A nanobody against ribosomal protein mL49

A glycine lies in the middle of the helical site considered here, on mL49, a protein of the large mitochondrial ribosomal subunit, from Cypriniformes. Having no side chain, it leaves an opening among leucines and a phenylalanine where a partner can approach the backbone. Acidic residues, lysines and a tryptophan border this patch. The binder is a nanobody of 114 residues, numbered sequentially along the chain, as is the target. All structures and outcomes that follow are computed predictions, and none has been measured.

Target sequence: MNYIVTPPSLPYMIRRSRMHNVPVYSDIKHGNQHSTLLRKVEGDIWALNKDVKEFLLGLLGKEPPTQVNEVTGTIRIKGQFDKELKDWLLKKGF

Starting nanobody: QVQLQESGGGLVQAGGSLRLSCAASGSIAGFRLVGWYRQAPGKQREFVAISHLGVPYYAGSVKGRFTISRDNAKNTVYLQMNSLEPEDTAVYYCNVRKNYRLYWGQGTQVTVSA

Computed backbone of the complex, before any changes:
């Protein structure tokens, strides 16, 4: 039973992984292109994308590029932010 | 169009406390992102604390010592700084975001002596 209060007004949901972790992963393409992957997104993935870009704007001073895949429920963010985004999602009650 | 005025900086001995204020002009109702940043001599500007959609997030070096807050009725953002250390010496800037635009304060100096 998850005792953490889930924000009731958010138009999206993120399911935990099988290991009960927030499904945020770092990835490296072509040996040098770091990205961060948010998976298992349900609901309004574009609203999540907007909130993520705003949060990262606060940390970095600029919005990183993102790619949204509505079919797989994933968001790919250019750069390595897996630690920051995991903490951010936990604080939102995911 | 948002003007920010910072106050509360100064000199303090290690272990002391300061409270920074950042007063905003105009209507700032519905700010989604507010924050405090700092720049020490010879270093890049770094985030200290942000509040996004009302949820605070802190840099690891200040976690447990600093608290961001705001009073939307007064259009003011605060940073309570406790247990200050010499490494906290920097110019502190407040920042708010509205409609995809960032607004910065002028900065206030905080100096922590050993």
């Amino acid at each position: 039973m998850n005792y953490i209060v889930t924000p009731p007004s958010l138009p999206y949901m993120i399911r935990r992984s099988r290991m009960h972790n927030v499904p945020v992963y770092s990835d490296i393409k072509h040996g040098n292109q770091h990205s961060t992957l948010l998976r298992k997104v349900e609901g309004d993935i574009w609203a999540l994308n907007k909130d993520v870009k705003e949060f990262l704007l606060g940390l970095l001073g600029k919005e990183p590029p993102t790619q949204v895949n509505e079919v797989t429920g994933t968001i790919r963010i250019k750069g390595q932010f897996d630690k920051e985004l995991k903490d951010w999602l936990l604080k939102k009650g995911f | 169009q948002v003007q920010l005025q910072e106050s509360g900086g100064g000199l303090v001995q290690a272990g002391g406390s300061l409270r920074l204020s950042c007063a905003a002009s105009g209507s700032i109702a519905g700010f989604r992102l507010v924050g405090w940043y700092r720049q020490a001599p010879g270093k890049q500007r770094e985030f200290v604390a942000i509040s996004h959609l009302g949820v605070p997030y802190y840099a690891g070096s200040v976690k447990g010592r600093f608290t961001i807050s705001r009073d939307n009725a007064k259009n003011t953002v605060y940073l309570q700084m406790n247990s200050l250390e010499p490494e906290d010496t920097a110019v502190y800037y407040c920042n708010v975001r509205k409609n995809y635009r960032l607004y910065w304060g002028q900065g206030t100096q905080v100096t922590v002596s050993a």

In the starting model, the binder's Leu33, Tyr37, Phe47 and Ile50 cover the target's Gly58 and its neighbors. The binder's His52 and Tyr57 meet the target's Phe55, while its Arg32 and Arg97 pair with acidic side chains. Each candidate is made from the best design so far and compared with it.

The first candidate carries Tyr58Ile in CDR2, and the substitution is predicted to be neutral. Neither the tyrosine nor the isoleucine makes a steady contact with the target, which probably explains why a ring can be exchanged for a branched chain with so little effect. The starting design stays.

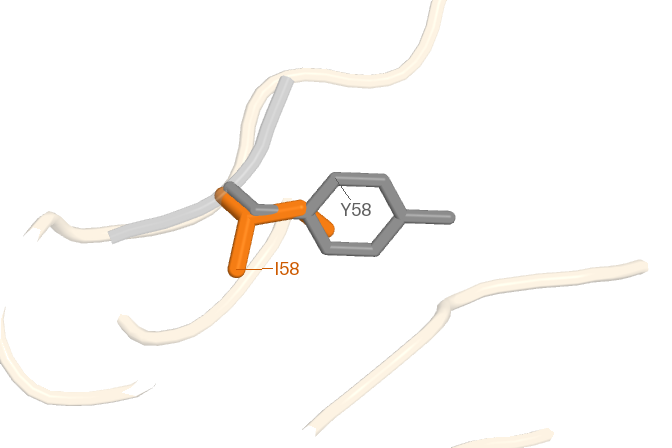
Tyr58Ile, with no target residue near enough to draw; close-ups show the old side chain in gray, the new in orange and target residues in blue. The close-ups each come from a single predicted structure, whose polar contacts are dashed; the text follows the consensus of the predictions, so the two can differ.

Ile50Gln, also in CDR2, ranks about level with the starting design. The isoleucine rests against the target's Phe55, Gly58 and Leu59. Glutamine still touches the first two and adds hydrogen bonds to the backbone of Phe55 and Leu59. The binder's Tyr37 gains a hydrogen bond to the target's Gly61 backbone, but its Tyr57 loses contact with the target's Lys91. The new polar bonds may only repay the cost of burying an amide, and isoleucine is retained.

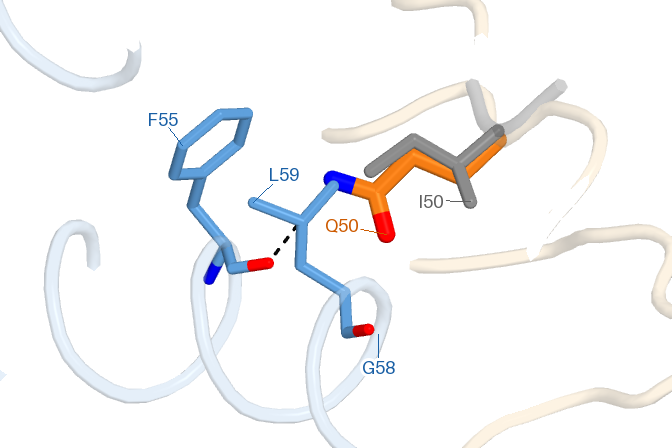
Ile50Gln beside the target's Phe55, Gly58 and Leu59.

With Arg97Asn in CDR3, the nanobody is predicted to bind more tightly. The arginine forms salt bridges with the target's Glu54 and Glu63 and lies against its Leu57; asparagine keeps only the leucine contact. Meanwhile, the framework residue Tyr37 gains hydrogen bonds to the target backbone at Leu59, Leu60 and Gly61. The shorter side chain may let the framework settle more closely at the end of the helix, outweighing the lost charge pairs. This becomes the best design so far.

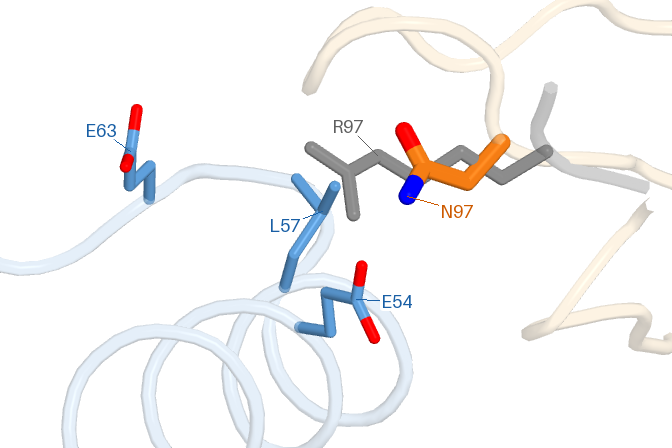
Arg97Asn with the target's Glu54, Leu57 and Glu63.

The next candidate combines His52Arg and Pro56Glu in CDR2 with Asn97Tyr, and it is far less likely to bind, by the model. No reliable pose emerges, so only the earlier contacts can be read. His52 fits among the target's Asp51, Glu54, Phe55 and Trp88, hydrogen bonding to Glu54, and the backbone of Pro56 bonds to the target's Lys91. Larger side chains at 52 and 97 could crowd the helix, and removing proline could loosen the loop. All three substitutions are dropped.

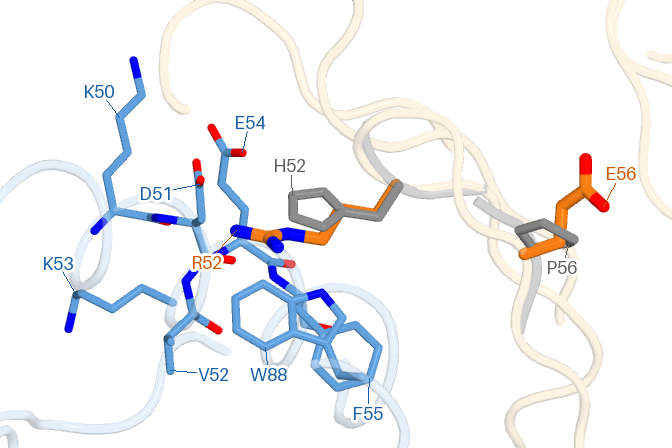
His52Arg and Pro56Glu, overlaid on the earlier pose, near the target's Asp51, Glu54, Phe55 and Trp88.

Phe31Tyr, Val55Thr and Tyr100Arg, one in each CDR, are together predicted to be beneficial. Binder position 31 has no steady contact before or after, and threonine leans on the target's Lys91 as valine does. The clearest change is at 100, where tyrosine lies across the target's Lys53, Glu54 and Glu63, whereas arginine makes a salt bridge with Glu63, albeit near the like charge of Lys53. That bridge is a plausible source of the gain, though no substitution is tested alone. All three are carried forward, in a model where the binder's Asn97 also hydrogen bonds to the target's Glu54.

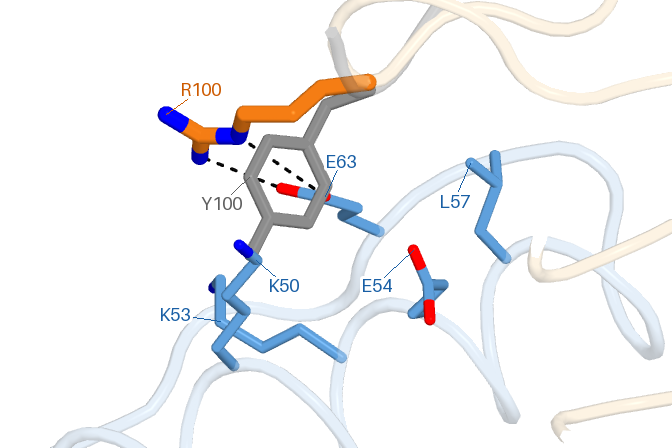
Tyr100Arg among the target's Lys53, Glu54, Leu57 and Glu63.

Arg100Met with Leu102Met, both in CDR3, ranks far worse. The model cannot place this candidate with confidence. Methionine has no charge with which to keep the bridge from position 100 to the target's Glu63, and at 102 it puts a more flexible chain where leucine meets the target's Leu57. Either could matter, and neither is kept.

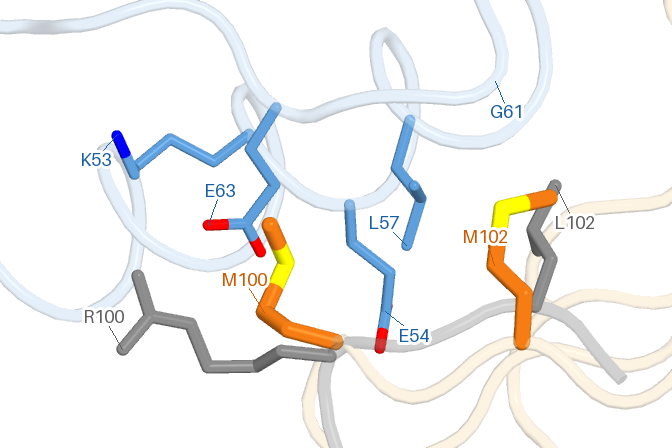
Arg100Met and Leu102Met, overlaid on the earlier pose, with the target's Lys53, Leu57 and Glu63.

A candidate bearing Arg32Lys and Leu33Phe in CDR1, along with Asn97Asp, is predicted to bind much more weakly and is set aside. Its pose is uncertain. In the best design so far, Arg32 bridges the target's Asp51 and Glu54, and Leu33 fits against the target's Glu54, Leu57 and Gly58. Lysine lacks arginine's broad, forked end, phenylalanine needs more room, and aspartate would bring a negative charge up to Glu54. Their separate effects are unknown.

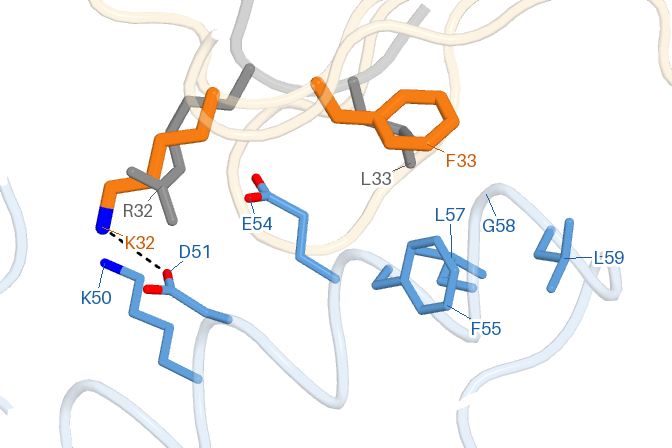
Arg32Lys and Leu33Phe near the target's Asp51, Glu54, Leu57 and Gly58.

Leu33Lys, Ile50Leu and His52Ile give a candidate that is markedly inferior by the score. It has no dependable pose and is not pursued. Lysine would put a charge against the target's Leu57 and Gly58, leucine alters the branching beside the target's Phe55, and isoleucine cannot supply the histidine's hydrogen bonds to the target's Glu54 and Trp88. The loss may come from any of these central positions.

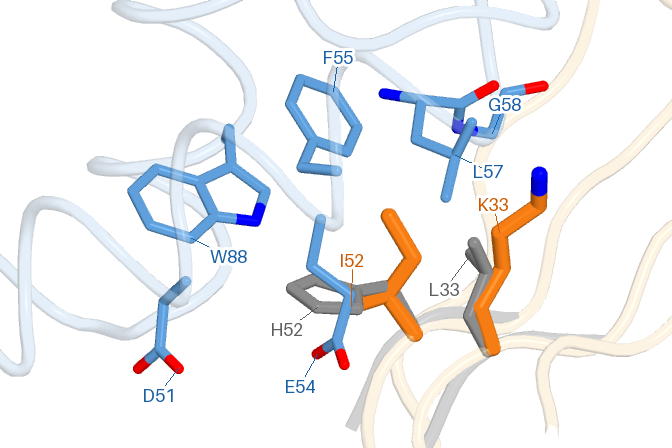
His52Ile and Leu33Lys, overlaid on the earlier pose, with the target's Glu54, Phe55, Leu57, Gly58 and Trp88.

The pair Arg100Asn and Leu102Trp is predicted to be strongly deleterious. The binding geometry is left unresolved, but asparagine is short and neutral, a poor stand-in for an arginine reaching the target's Glu63. Tryptophan may also be too bulky for the space beside the target's Leu57. The best design so far is unchanged.

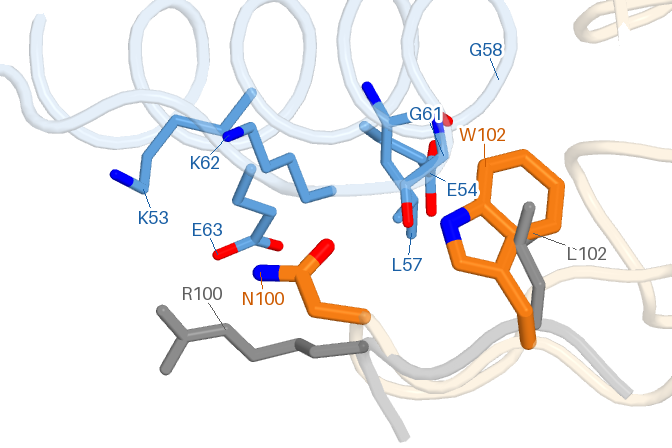
Arg100Asn and Leu102Trp, overlaid on the earlier pose, near the target's Leu57, Gly61 and Glu63.

Tyr57Asn, a single substitution in CDR2, makes the nanobody far less likely to bind, by the model. The tyrosine at this stage lies against the target's Phe55, Trp88 and Lys91, and without it no convincing complex is found. Here the loss belongs to one position. A broad ring can cover two aromatic residues and the hydrocarbon stem of a lysine, which a small amide presumably cannot. Tyrosine stays.

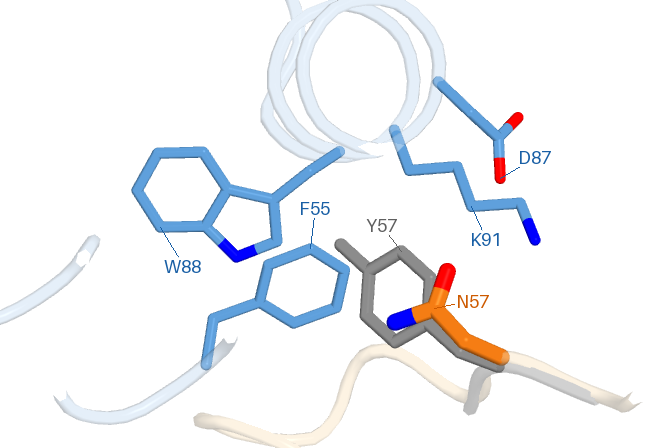
Tyr57Asn, overlaid on the earlier pose, facing the target's Phe55, Trp88 and Lys91.

With Asn97Glu and Arg100Phe, the candidate ranks much worse. Its placement is unreliable, and it is discarded. Glutamate would face the target's Glu54 where asparagine offers a hydrogen bond, and phenylalanine gives up the bridge to the target's Glu63. Both make CDR3 less positive opposite an acidic surface, which may account for the result.

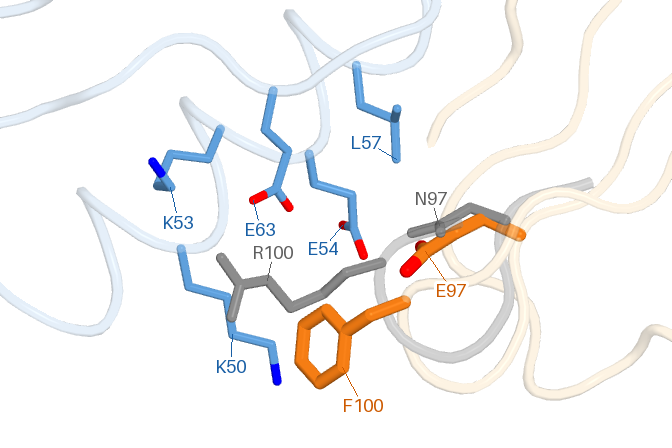
Arg100Phe and Asn97Glu, overlaid on the earlier pose, with the target's Glu54, Leu57 and Glu63.

Arg32Ser, Tyr57Val and Asn97Met together are predicted to weaken binding greatly. No trustworthy pose remains. Serine cannot pair its way across the target's Asp51 and Glu54 as arginine does, valine offers little surface to the target's Phe55 and Trp88, and methionine lacks the amide that bonds to Glu54. Losing the tyrosine might suffice, judging from Tyr57Asn. None is adopted.

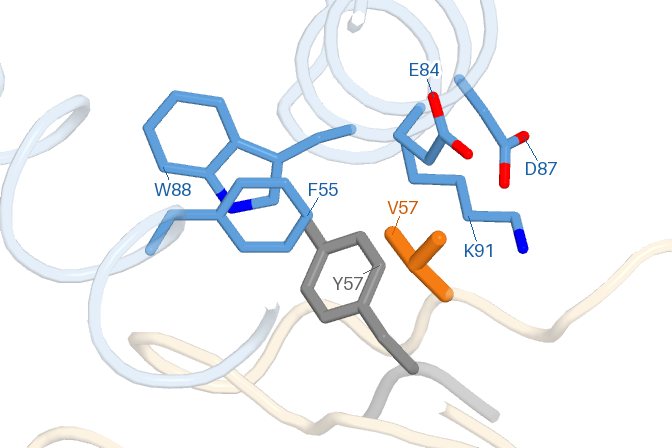
Tyr57Val beside the target's Phe55, Trp88 and Lys91.

The combination of Leu33Gln, Tyr57Pro and Arg100His is far inferior by the score. The model settles on no clear arrangement, and the candidate is dropped. Glutamine brings polarity to the target's Leu57 and Gly58, proline removes the aromatic ring and constrains the CDR2 backbone, and histidine, short and mostly uncharged, is unlikely to bridge to the target's Glu63.

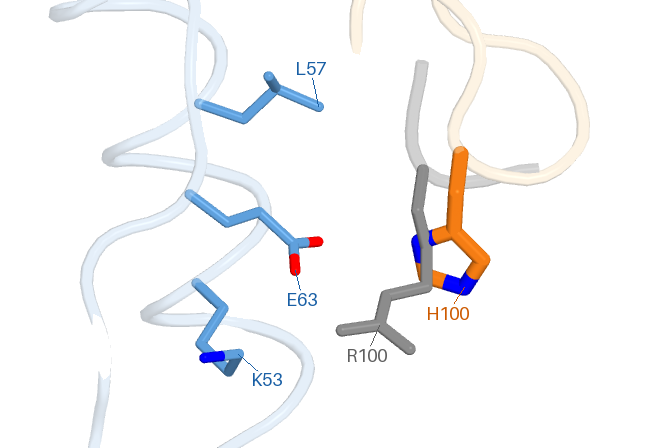
Arg100His, overlaid on the earlier pose, with the target's Lys53, Leu57 and Glu63.

For Tyr57Leu, Arg100Lys and Leu102Ala, the prediction is much weaker binding. Leucine preserves hydrophobicity and lysine preserves charge, yet the complex cannot be modelled confidently. The flat ring against the target's Trp88 may matter, as may arginine's shape at the target's Glu63 or the bulk that alanine withdraws from the target's Leu57. The set is not retained.

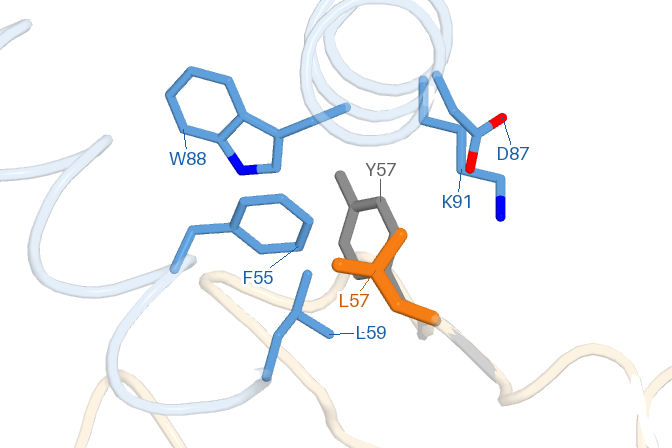
Tyr57Leu, overlaid on the earlier pose, near the target's Phe55, Leu59, Trp88 and Lys91.

Thr55Glu in CDR2 with Lys98Glu in CDR3 ranks better. Glutamate at 55 rests on the target's Lys91 as threonine does, with no salt bridge seen, and position 98 has no steady contact in either form. The binder's Arg32 is no longer close to the like charge of the target's Lys50, and its His52 loses contact with the target's Asp51. These shifts do not clearly explain the gain, although added negative charge might suit the site's lysines. Both substitutions enter the best design so far.

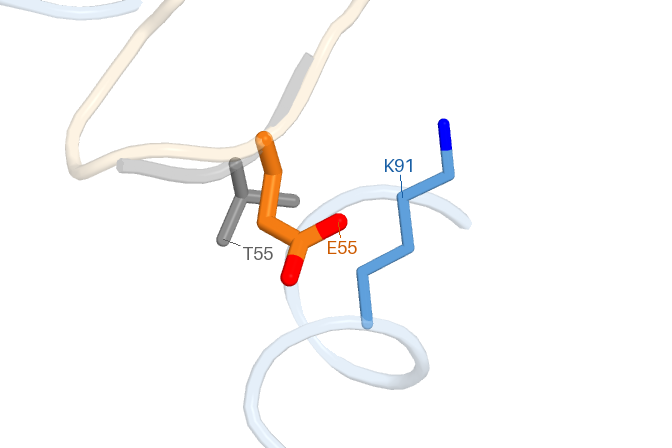
Thr55Glu next to the target's Lys91.

Tyr57Glu, Arg100Trp and Leu102Val are jointly predicted to be highly deleterious. Without a credible pose, the causes can only be inferred. Glutamate might complement the target's Lys91 but cannot replace a ring against the target's Phe55 and Trp88. Tryptophan forfeits the bridge to the target's Glu63, and valine has less reach toward its Leu57. These substitutions are left behind.

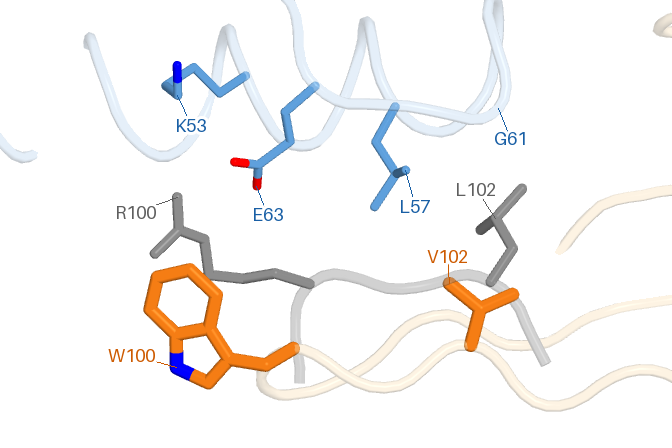
Arg100Trp and Leu102Val, overlaid on the earlier pose, with the target's Lys53, Leu57 and Glu63.

A candidate with Ile50Phe, Glu55Gly and Arg100Pro ranks far worse. It does retain a pose. Phenylalanine touches the same target residues as isoleucine, Phe55, Gly58 and Leu59, but glycine loses the target's Lys91, and proline meets the target's Glu63 without a salt bridge. The hydrogen bonds from the binder's His52 to the target's Trp88 and from its Asn97 to the target's Glu54 also vanish, and its Arg32 again nears the target's Lys50. New contacts with the target's Asp51 apparently fail to compensate, and the candidate is not kept.

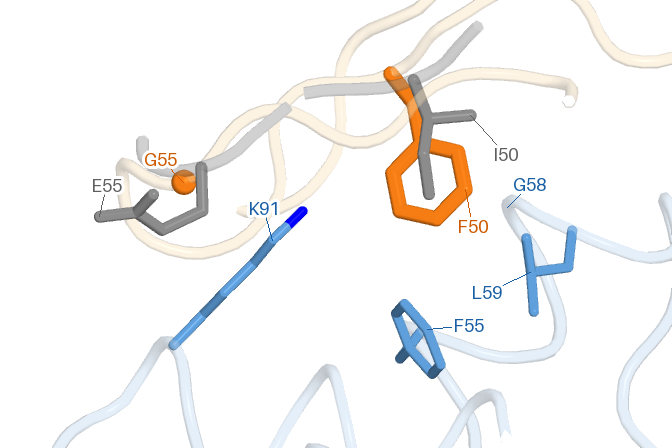
Ile50Phe and Glu55Gly with the target's Phe55, Gly58, Leu59 and Lys91.

The best design overall is therefore the one that acquires Thr55Glu and Lys98Glu. It differs from the start by Phe31Tyr, Val55Glu, Arg97Asn, Lys98Glu and Tyr100Arg, ranks far better, and has a confidently predicted interface.

Final nanobody: QVQLQESGGGLVQAGGSLRLSCAASGSIAGYRLVGWYRQAPGKQREFVAISHLGEPYYAGSVKGRFTISRDNAKNTVYLQMNSLEPEDTAVYYCNVNENRRLYWGQGTQVTVSA

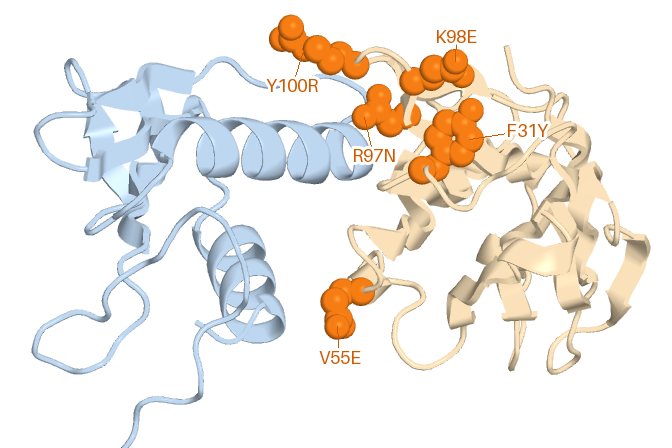
The final complex, with the target in pale blue, the binder in pale orange and side chains that differ from the start as orange spheres.

The predictions favor a binder that covers the target's Leu57, Gly58 and Leu59 with the nonpolar side chains of Leu33, Phe47, Ile50 and Leu102, while its Tyr37 hydrogen bonds to the exposed backbone. Glutamine is tolerated at binder position 50. The target's Phe55 and Trp88 are met by the rings of His52 and Tyr57, with the tyrosine the better supported by a single substitution. On the acidic side, the favored arrangement has Arg32 at the target's Asp51 and Glu54, Arg100 at its Glu63, and a small neutral amide at binder position 97, which does better there than arginine. Glutamates at binder positions 55 and 98 are favored as a pair.

The predictions argue most directly against giving up the binder's Tyr57. They also disfavor every candidate that replaces its Arg32, Leu33, His52, Asn97, Arg100 or Leu102, including those that set an acid beside the target's Glu54, although these substitutions all come in groups and their individual costs remain uncertain.